A nanobody against a DUF3892 domain-containing protein

The starting design was a 126-residue nanobody modelled against a DUF3892 domain-containing protein from Microbacteriaceae. All structures and binding effects here were predicted by evaluating computer-generated interfaces, and none was measured.

Target: MADYAVTGVTKDDDGDIVEVCGPWGKVSLVTAVQLLRIGSTFYVPLKNNRRADITEVRGTNRPYLRTNWDGTTKNNLEELDPC

Starting nanobody: QVQLQESGGGLVMTGGSLRLSCAVSGRTSSVSVIAWFRQAPGKEREFVSGMILVLDETYSADSVKDRFTISRDKTKNTVYLQMNSLKPEDTAVYYCAAVVDTDDADLDDPRDYDYWGQGTQVTVSS

Backbone model:
């Protein structure tokens, strides 16, 4: 199982994240969800060697990604630079 | 448009090893997942081991994960299943299968796989 640092996102016209990327490359949202389900991990690097772990949220329409609670209300994925 | 061909099956004694091969041809760039399934007589086809090709991430059924290893040779478009410490209950026809351009496939479910090989028989004797 691998641990992937996410440093960027791609958003569609509605502002929804459709790709994530890092030094390892780029994958679609669907592929990232499949990797999470098989036990790989994704995270957003934060200051001071901290990290925000990314989880799948299984909604009624489709799954999406969010960072775990880190003491803030912010979804760290939404603030990343474009891939 | 994707063709899969298994090879490497045969008869082996309990405790032995075999390596299966799955040669992938056709529109290979569209394949996102390759997985191995098996079917014993009188049983339903069951998931064995698979690989998400974009990052070569592997996953396996709990019953085989410490004995079977999936790998690939990108230069030959071939995926392998190394089977060690074989047991009589591993006797089955082994199939490789592929997912192409899937949005929300259940990667353990044979019904979500688009292309299938013909299968190769593995028989493990006492």
């Amino acid at each position: 199982m691998a641990d992937y640092a996410v440093t960027g996102v791609t958003k569609d016209d509605d502002g929804d994240i459709v790709e994530v990327c890092g030094p390892w490359g780029k994958v679609s949202l669907v592929t990232a969800v499949q990797l999470l389900r098989i036990g790989s991990t994704f995270y957003v690097p934060l200051k001071n060697n901290r990290r925000a772990d990314i989880t799948e949220v299984r909604g009624t329409n489709r799954p999406y990604l969010r960072t775990n609670w880190d003491g803030t209300t912010k979804n760290n994925l939404e603030e990343l630079d474009p891939c | 448009q994707v063709q899969l061909q298994e090879s490497g099956g045969g008869l082996v004694m309990t405790g032995g090893s075999l390596r299966l091969s799955c040669a992938v041809s056709g529109r290979t760039s569209s394949v996102s997942v390759i997985a191995w399934f098996r079917q014993a007589p009188g049983k339903e086809r069951e998931f064995v081991s698979g690989m998400i090709l974009v990052l070569d991430e592997t996953y396996s059924a709990d019953s085989v994960k410490d004995r079977f290893t999936i790998s690939r040779d990108k230069t030959k478009n071939t995926v392998y299943l190394q089977m060690n410490s074989l047991k009589p209950e591993d006797t089955a026809v082994y199939y490789c299968a592929a997912v192409v351009d899937t949005d929300d496939a259940d990667l353990d479910d044979p019904r979500d796989y688009d292309y299938w090989g013909q299968g190769t028989q593995v028989t493990v004797s006492s």

Numbering ran sequentially along each chain, without an antibody scheme. The nanobody sat across a target helix and the neighboring strands. In CDR2, Ile52 and Tyr59 lay on the helix, while Val54 and Leu55 covered a patch formed by the target's Tyr4, Trp24 and Val27. Glu57 hydrogen-bonded to the target's Tyr4 and Ser40. In CDR3, Asp104 formed a salt bridge with the target's Arg37, and Leu107 rested on its Gln34. Each nanobody mutant was compared with the reference, the best design up to that point.

The first mutant combined T102D, D103N and L107V in CDR3. Thr102 had grazed the target's Val30 and Gln34, Asp103 had brushed Val30, and Leu107 had packed on Gln34. The set was predicted to impair binding severely. No reliable pose emerged, and no single mutation could be blamed.

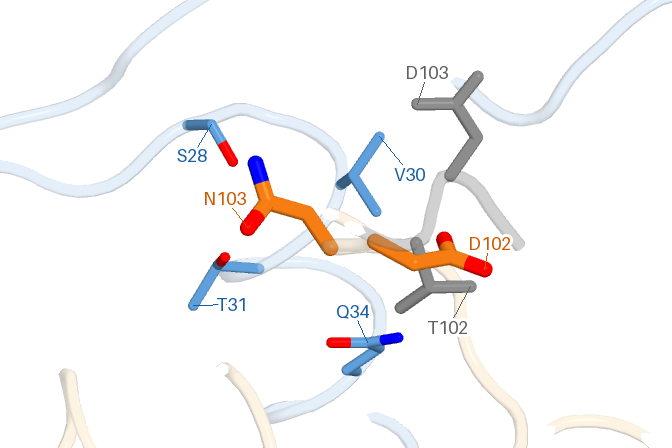
D103N and T102D overlaid on the reference pose near Val30, Thr31 and Gln34, with old side chains gray, new ones orange and target residues blue. Only one of the repeated predictions is pictured each time, with dashes for its possible hydrogen bonds; some don't hold up in repeat predictions, and the text doesn't count them.

D101L replaced a CDR3 aspartate that had no stable partner. It was computed to be favorable and became the reference. Leu101 packed on the target's Thr31 and Gln34, while the nanobody's Asp103 gained a backbone hydrogen bond to Arg37 and contact with Pro63. Leucine probably covered the helix without the cost of stripping water from a charge.

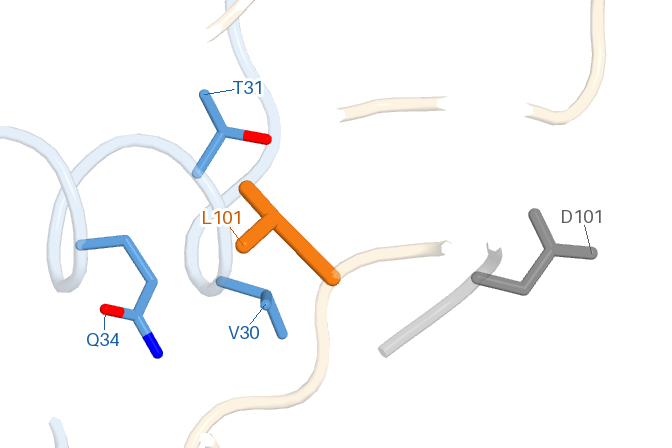
D101L by the target's Val30, Thr31 and Gln34, with the old binder overlaid on the new pose.

E57D, T102S and A105L came together. Glu57 had bonded to the target's Tyr4 and Ser40 and packed on Tyr4 and Leu35; Thr102 and Ala105 each had a backbone hydrogen bond to its Gln34. The trio was predicted to improve binding and was kept. Those hydrogen bonds all survived. Asp57 traded packing on Tyr4 for Met1 and Ile38, and both it and the nanobody's Thr58 bonded to the Met1 backbone. The shorter acid may have accommodated the target's N-terminus, though its effect was not isolated.

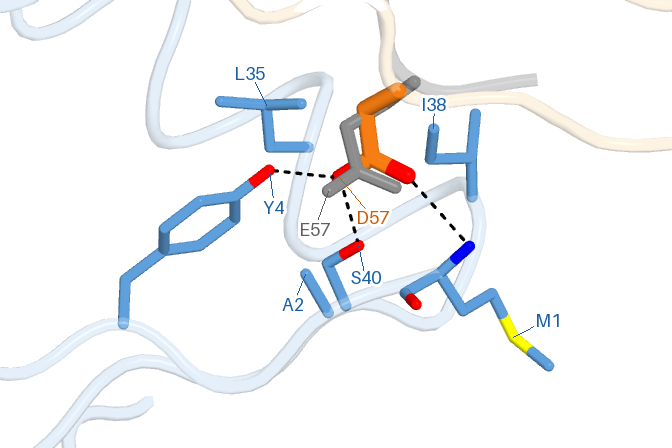
E57D among the target's Met1, Tyr4, Leu35, Ile38 and Ser40.

Y59F removed the hydroxyl from a CDR2 tyrosine lying on the target's Ile38. This was computed to be strongly unfavorable, and the model found no dependable pose. Phenylalanine could have offered similar packing, so the contacts did not explain the loss.

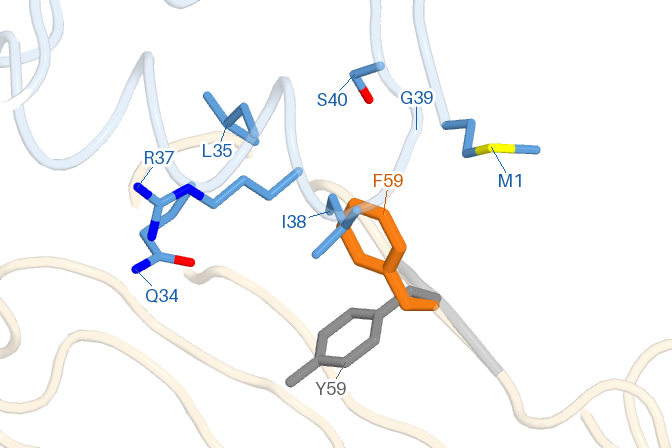
Y59F overlaid on the reference pose near the target's Arg37, Ile38 and Ser40.

D103E was paired with D108Y in CDR3. Asp103 had touched the target's Pro63 and made a backbone hydrogen bond to Arg37; Asp108 had no lasting contact. Predicted binding improved, and both were carried forward. Glu103 kept those interactions and reached Val30, while Tyr108 skimmed Arg37 and Ile38, although the nanobody's Asp57 left Ile38. Wider coverage of the helix may have helped.

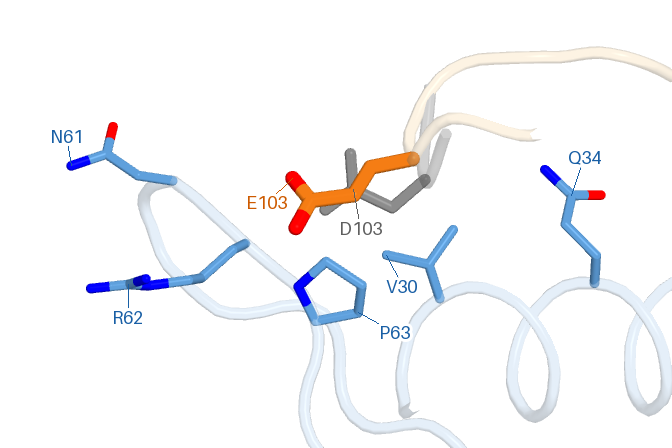
D103E near the target's Val30, Gln34, Arg62 and Pro63.

S32F put an aromatic ring in CDR1, where serine had made no regular contact. It was predicted to impair binding sharply. Phe32 packed on the target's Thr31 and Gln34, but in CDR3, Leu101 lost Thr31, Ser102 lost its bond to Gln34, and Glu103 lost Val30. In this background, the ring apparently displaced CDR3 without adequate compensation.

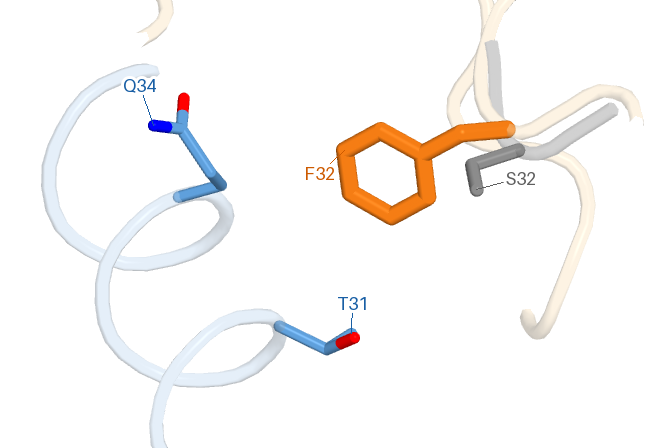
S32F beside the target's Thr31 and Gln34.

I34V shortened the nanobody's Ile34, a CDR1 residue with no steady hold on the target. It was computed to be roughly neutral, and the reference stood. Valine made no contact either.

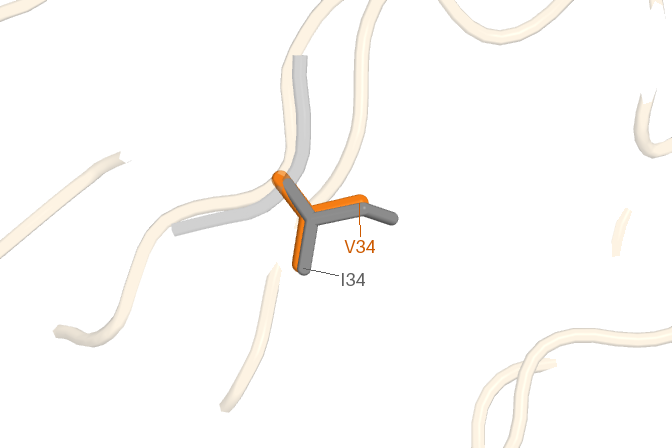
I34V, with no target residue close enough to draw.

Another mutant carried L55D, Y59Q and L101I. Leu55 had covered the target's Tyr4, Trp24 and Val27, Tyr59 its Ile38, and Leu101 its Thr31 and Gln34. The combination was computed to be highly unfavorable and yielded no trustworthy pose. A charge on the hydrophobic patch was a plausible cause, but the other mutations could have contributed.

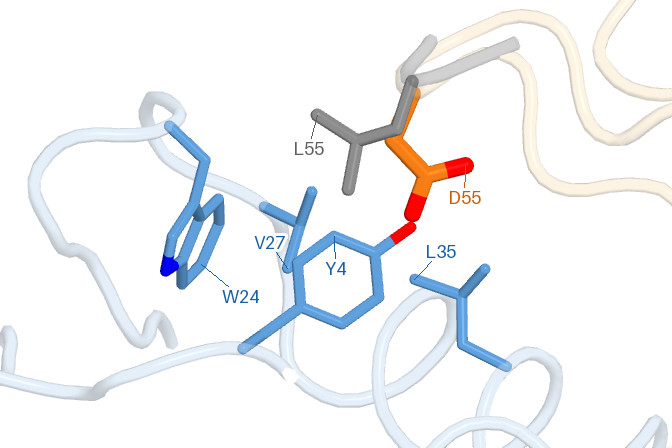
L55D overlaid on the reference pose by the target's Tyr4, Trp24, Val27 and Leu35.

E103D reversed an earlier mutation, shortening a glutamate that touched the target's Val30 and Pro63 and had a backbone bond to Arg37. Predicted binding was essentially unchanged, and Glu103 stayed. Aspartate lost only the Val30 contact, suggesting that Tyr108 had supplied most of the pair's earlier gain.

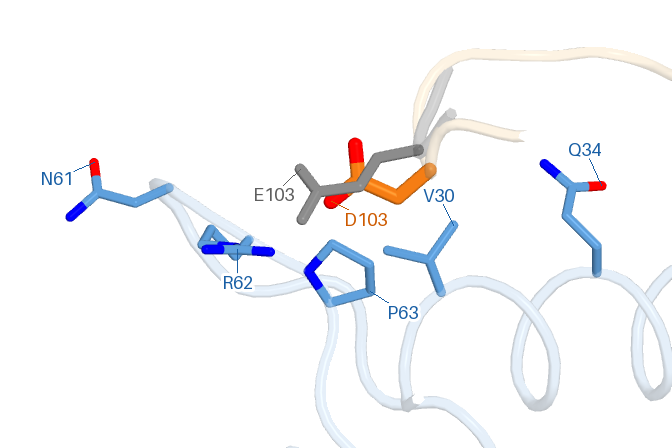
E103D near the target's Val30, Gln34, Arg62 and Pro63.

S32F and I34V were then combined with V33T, at three CDR1 positions lacking stable target contacts. This mutant was predicted to improve binding and became the reference. Phe32 again took the target's Thr31 and Gln34, and the nanobody's Leu101 and Ser102 lost their hold there. This time, however, Leu101 moved onto Val30 and Asp57 regained Ile38. Thr33 and Val34 stayed clear of the target, so they may have helped indirectly, by letting the loops settle around the ring.

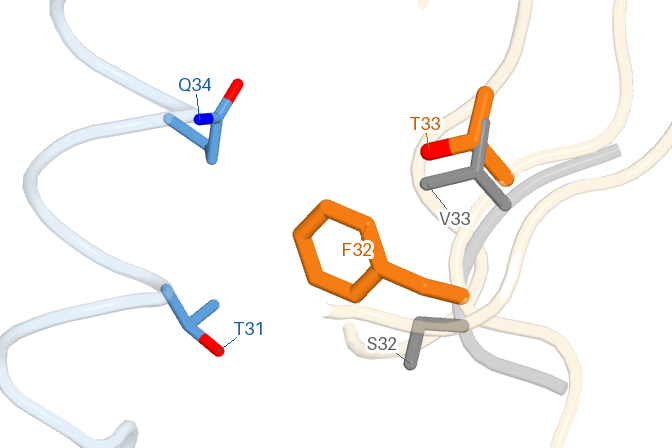
S32F and V33T near the target's Thr31 and Gln34.

L101A trimmed the leucine now resting on the target's Val30. It was computed to be unfavorable. The nanobody's Ser102 recovered its backbone bond to Gln34, but alanine made no steady contact, presumably being too short.

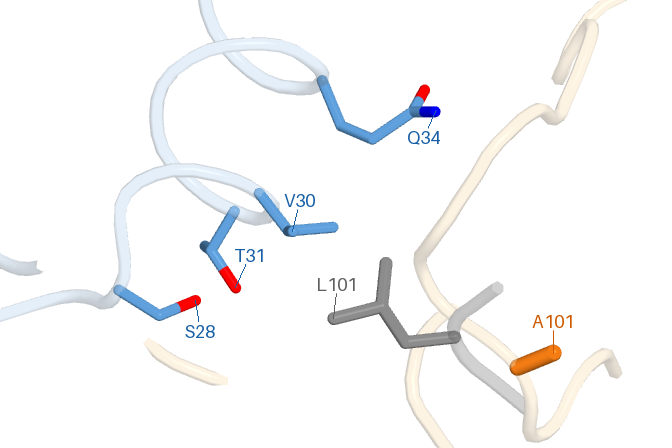
L101A near the target's Ser28, Val30, Thr31 and Gln34.

I52V and Y59R altered CDR2, where Ile52 had spanned the target's Gln34, Leu35 and Ile38, and Tyr59 had lain on Ile38. Together they were predicted to impair binding greatly. Val52 retained only Leu35. Arg59 touched Met1 and Ile38 and bonded to Ser40 and the Ile38 backbone, but the nanobody's Asp57 lost Met1 and Ile38. The new hydrogen bonds, including backbone bonds from Ser102 and Glu103 in CDR3, apparently could not offset the disrupted CDR2 fit.

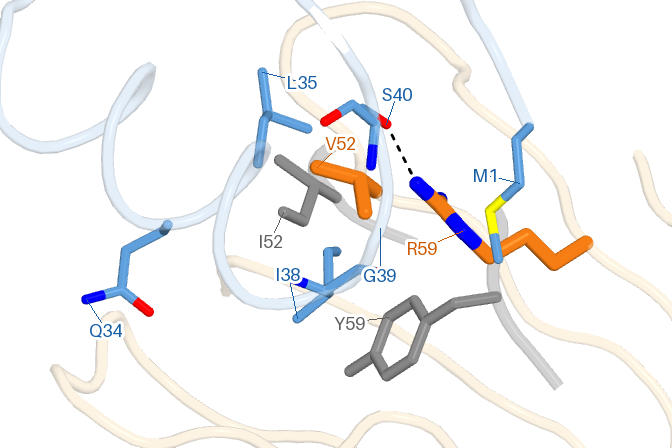
Y59R and I52V among the target's Met1, Gln34, Leu35, Ile38 and Ser40.

L101N exchanged the leucine on the target's Val30 for a polar residue of similar size. The prediction was unfavorable. The nanobody's Ser102 again bonded to Gln34, but asparagine found no stable partner, suggesting that nonpolar character mattered as well as size.

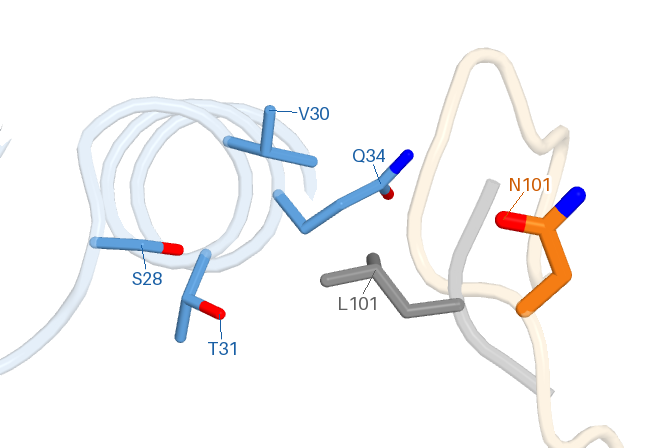
L101N near the target's Ser28, Val30, Thr31 and Gln34.

Y59R was also tried with L101F and S102G. Tyr59 had contacted the target's Ile38 and Leu101 its Val30, while Ser102 had only grazed Val30 and Gln34. Predicted binding was badly impaired. With no credible pose, the result said little about phenylalanine or glycine individually.

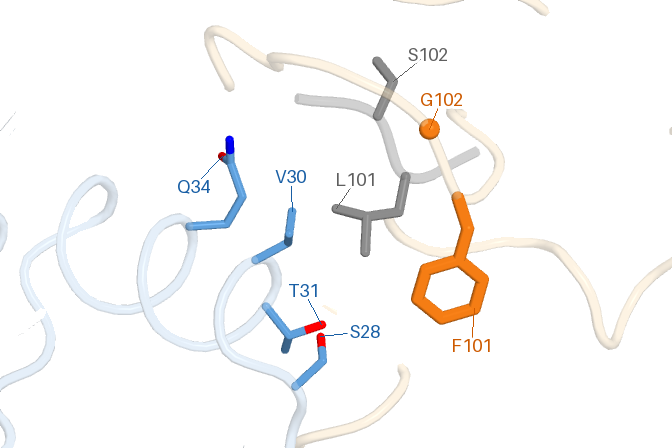
L101F and S102G overlaid on the reference pose near the target's Val30, Thr31 and Gln34.

I52V, L55D and D57W changed three CDR2 contacts. Ile52 had sat on the helix and Leu55 on the hydrophobic patch, while Asp57 had bonded to the target's Met1, Tyr4 and Ser40. The mutant was computed to be very unfavorable and could not be placed with confidence. Lost packing, a buried charge and a bulky ring in place of the acid were all possible causes.

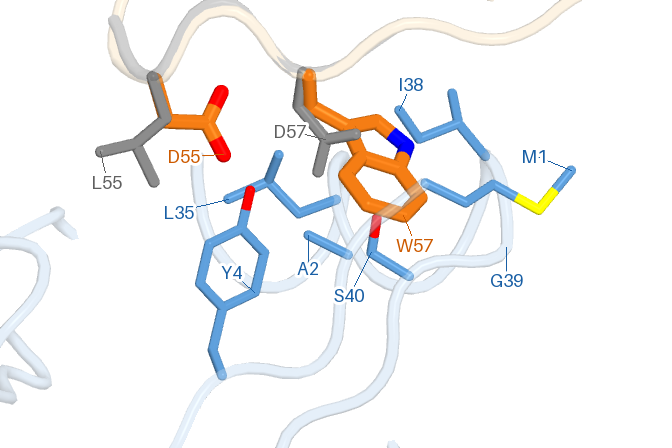
D57W and L55D overlaid on the reference pose near the target's Met1, Tyr4, Leu35 and Ser40.

L101S put a small polar residue in place of the leucine on the target's Val30. It was predicted to impair binding. As with alanine and asparagine, the packing vanished, and the restored bond from the nanobody's Ser102 to Gln34 seemed a poor substitute.

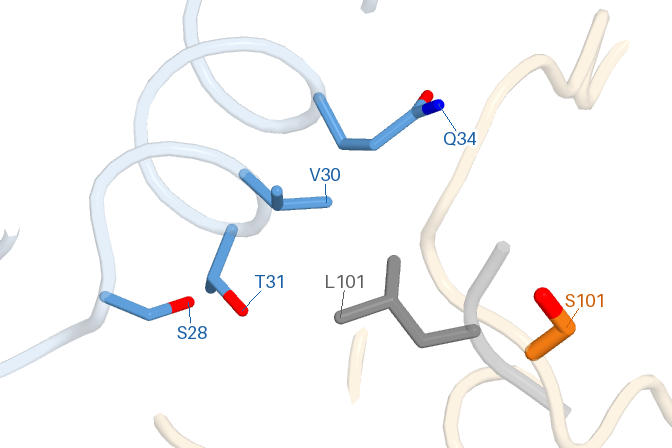
L101S near the target's Ser28, Val30, Thr31 and Gln34.

Y59T replaced the ring on the target's Ile38 with a short side chain that still bore a hydroxyl. This was computed to be unfavorable. Thr59 still touched Ile38, but the nanobody's Leu107 lost Gln34. Given the phenylalanine result, both tyrosine's ring and its hydroxyl may have mattered.

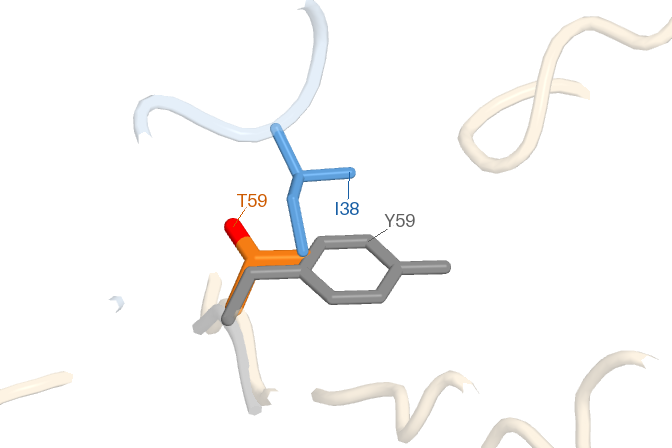
Y59T beside the target's Ile38.

The best design carried S32F, V33T, I34V, E57D, D101L, T102S, D103E, A105L and D108Y. It had a confidently modelled interface and was predicted to bind far better than the starting nanobody.

Final nanobody: QVQLQESGGGLVMTGGSLRLSCAVSGRTSSVFTVAWFRQAPGKEREFVSGMILVLDDTYSADSVKDRFTISRDKTKNTVYLQMNSLKPEDTAVYYCAAVVLSEDLDLYDPRDYDYWGQGTQVTVSS

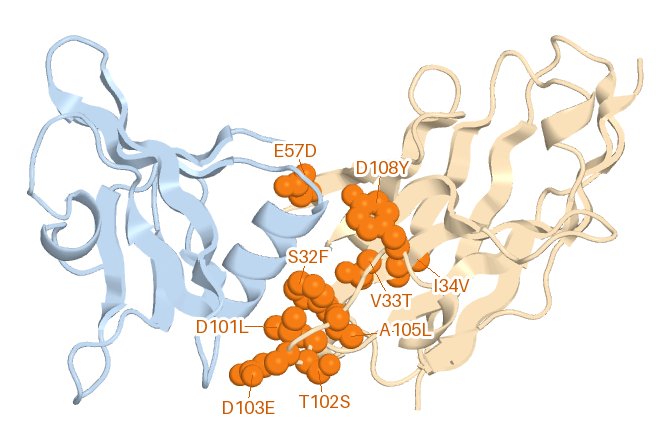
The final complex, with the target pale blue, the nanobody pale orange and side chains that differ from the start as orange spheres.

The predictions favored broad, largely nonpolar coverage of the target's helix. The nanobody's Ile52 and Leu107 lay around Gln34 and Ile38, Leu101 on Val30, and Tyr59 and Tyr108 on Ile38, with Tyr108 also bonding to that residue's backbone. Beside the helix, they favored hydrophobic Val54 and Leu55 over the target's Tyr4, Trp24 and Val27 patch, and a short acid at binder position 57, bonding to Met1, Tyr4 and Ser40. Either acid served at binder position 103, while Phe32 was favored only with its neighboring CDR1 mutations. The predictions argued against replacing Tyr59 or putting small or polar residues at 101 and, on the weaker evidence of combined mutants, against shortening Ile52 or placing a charge at 55.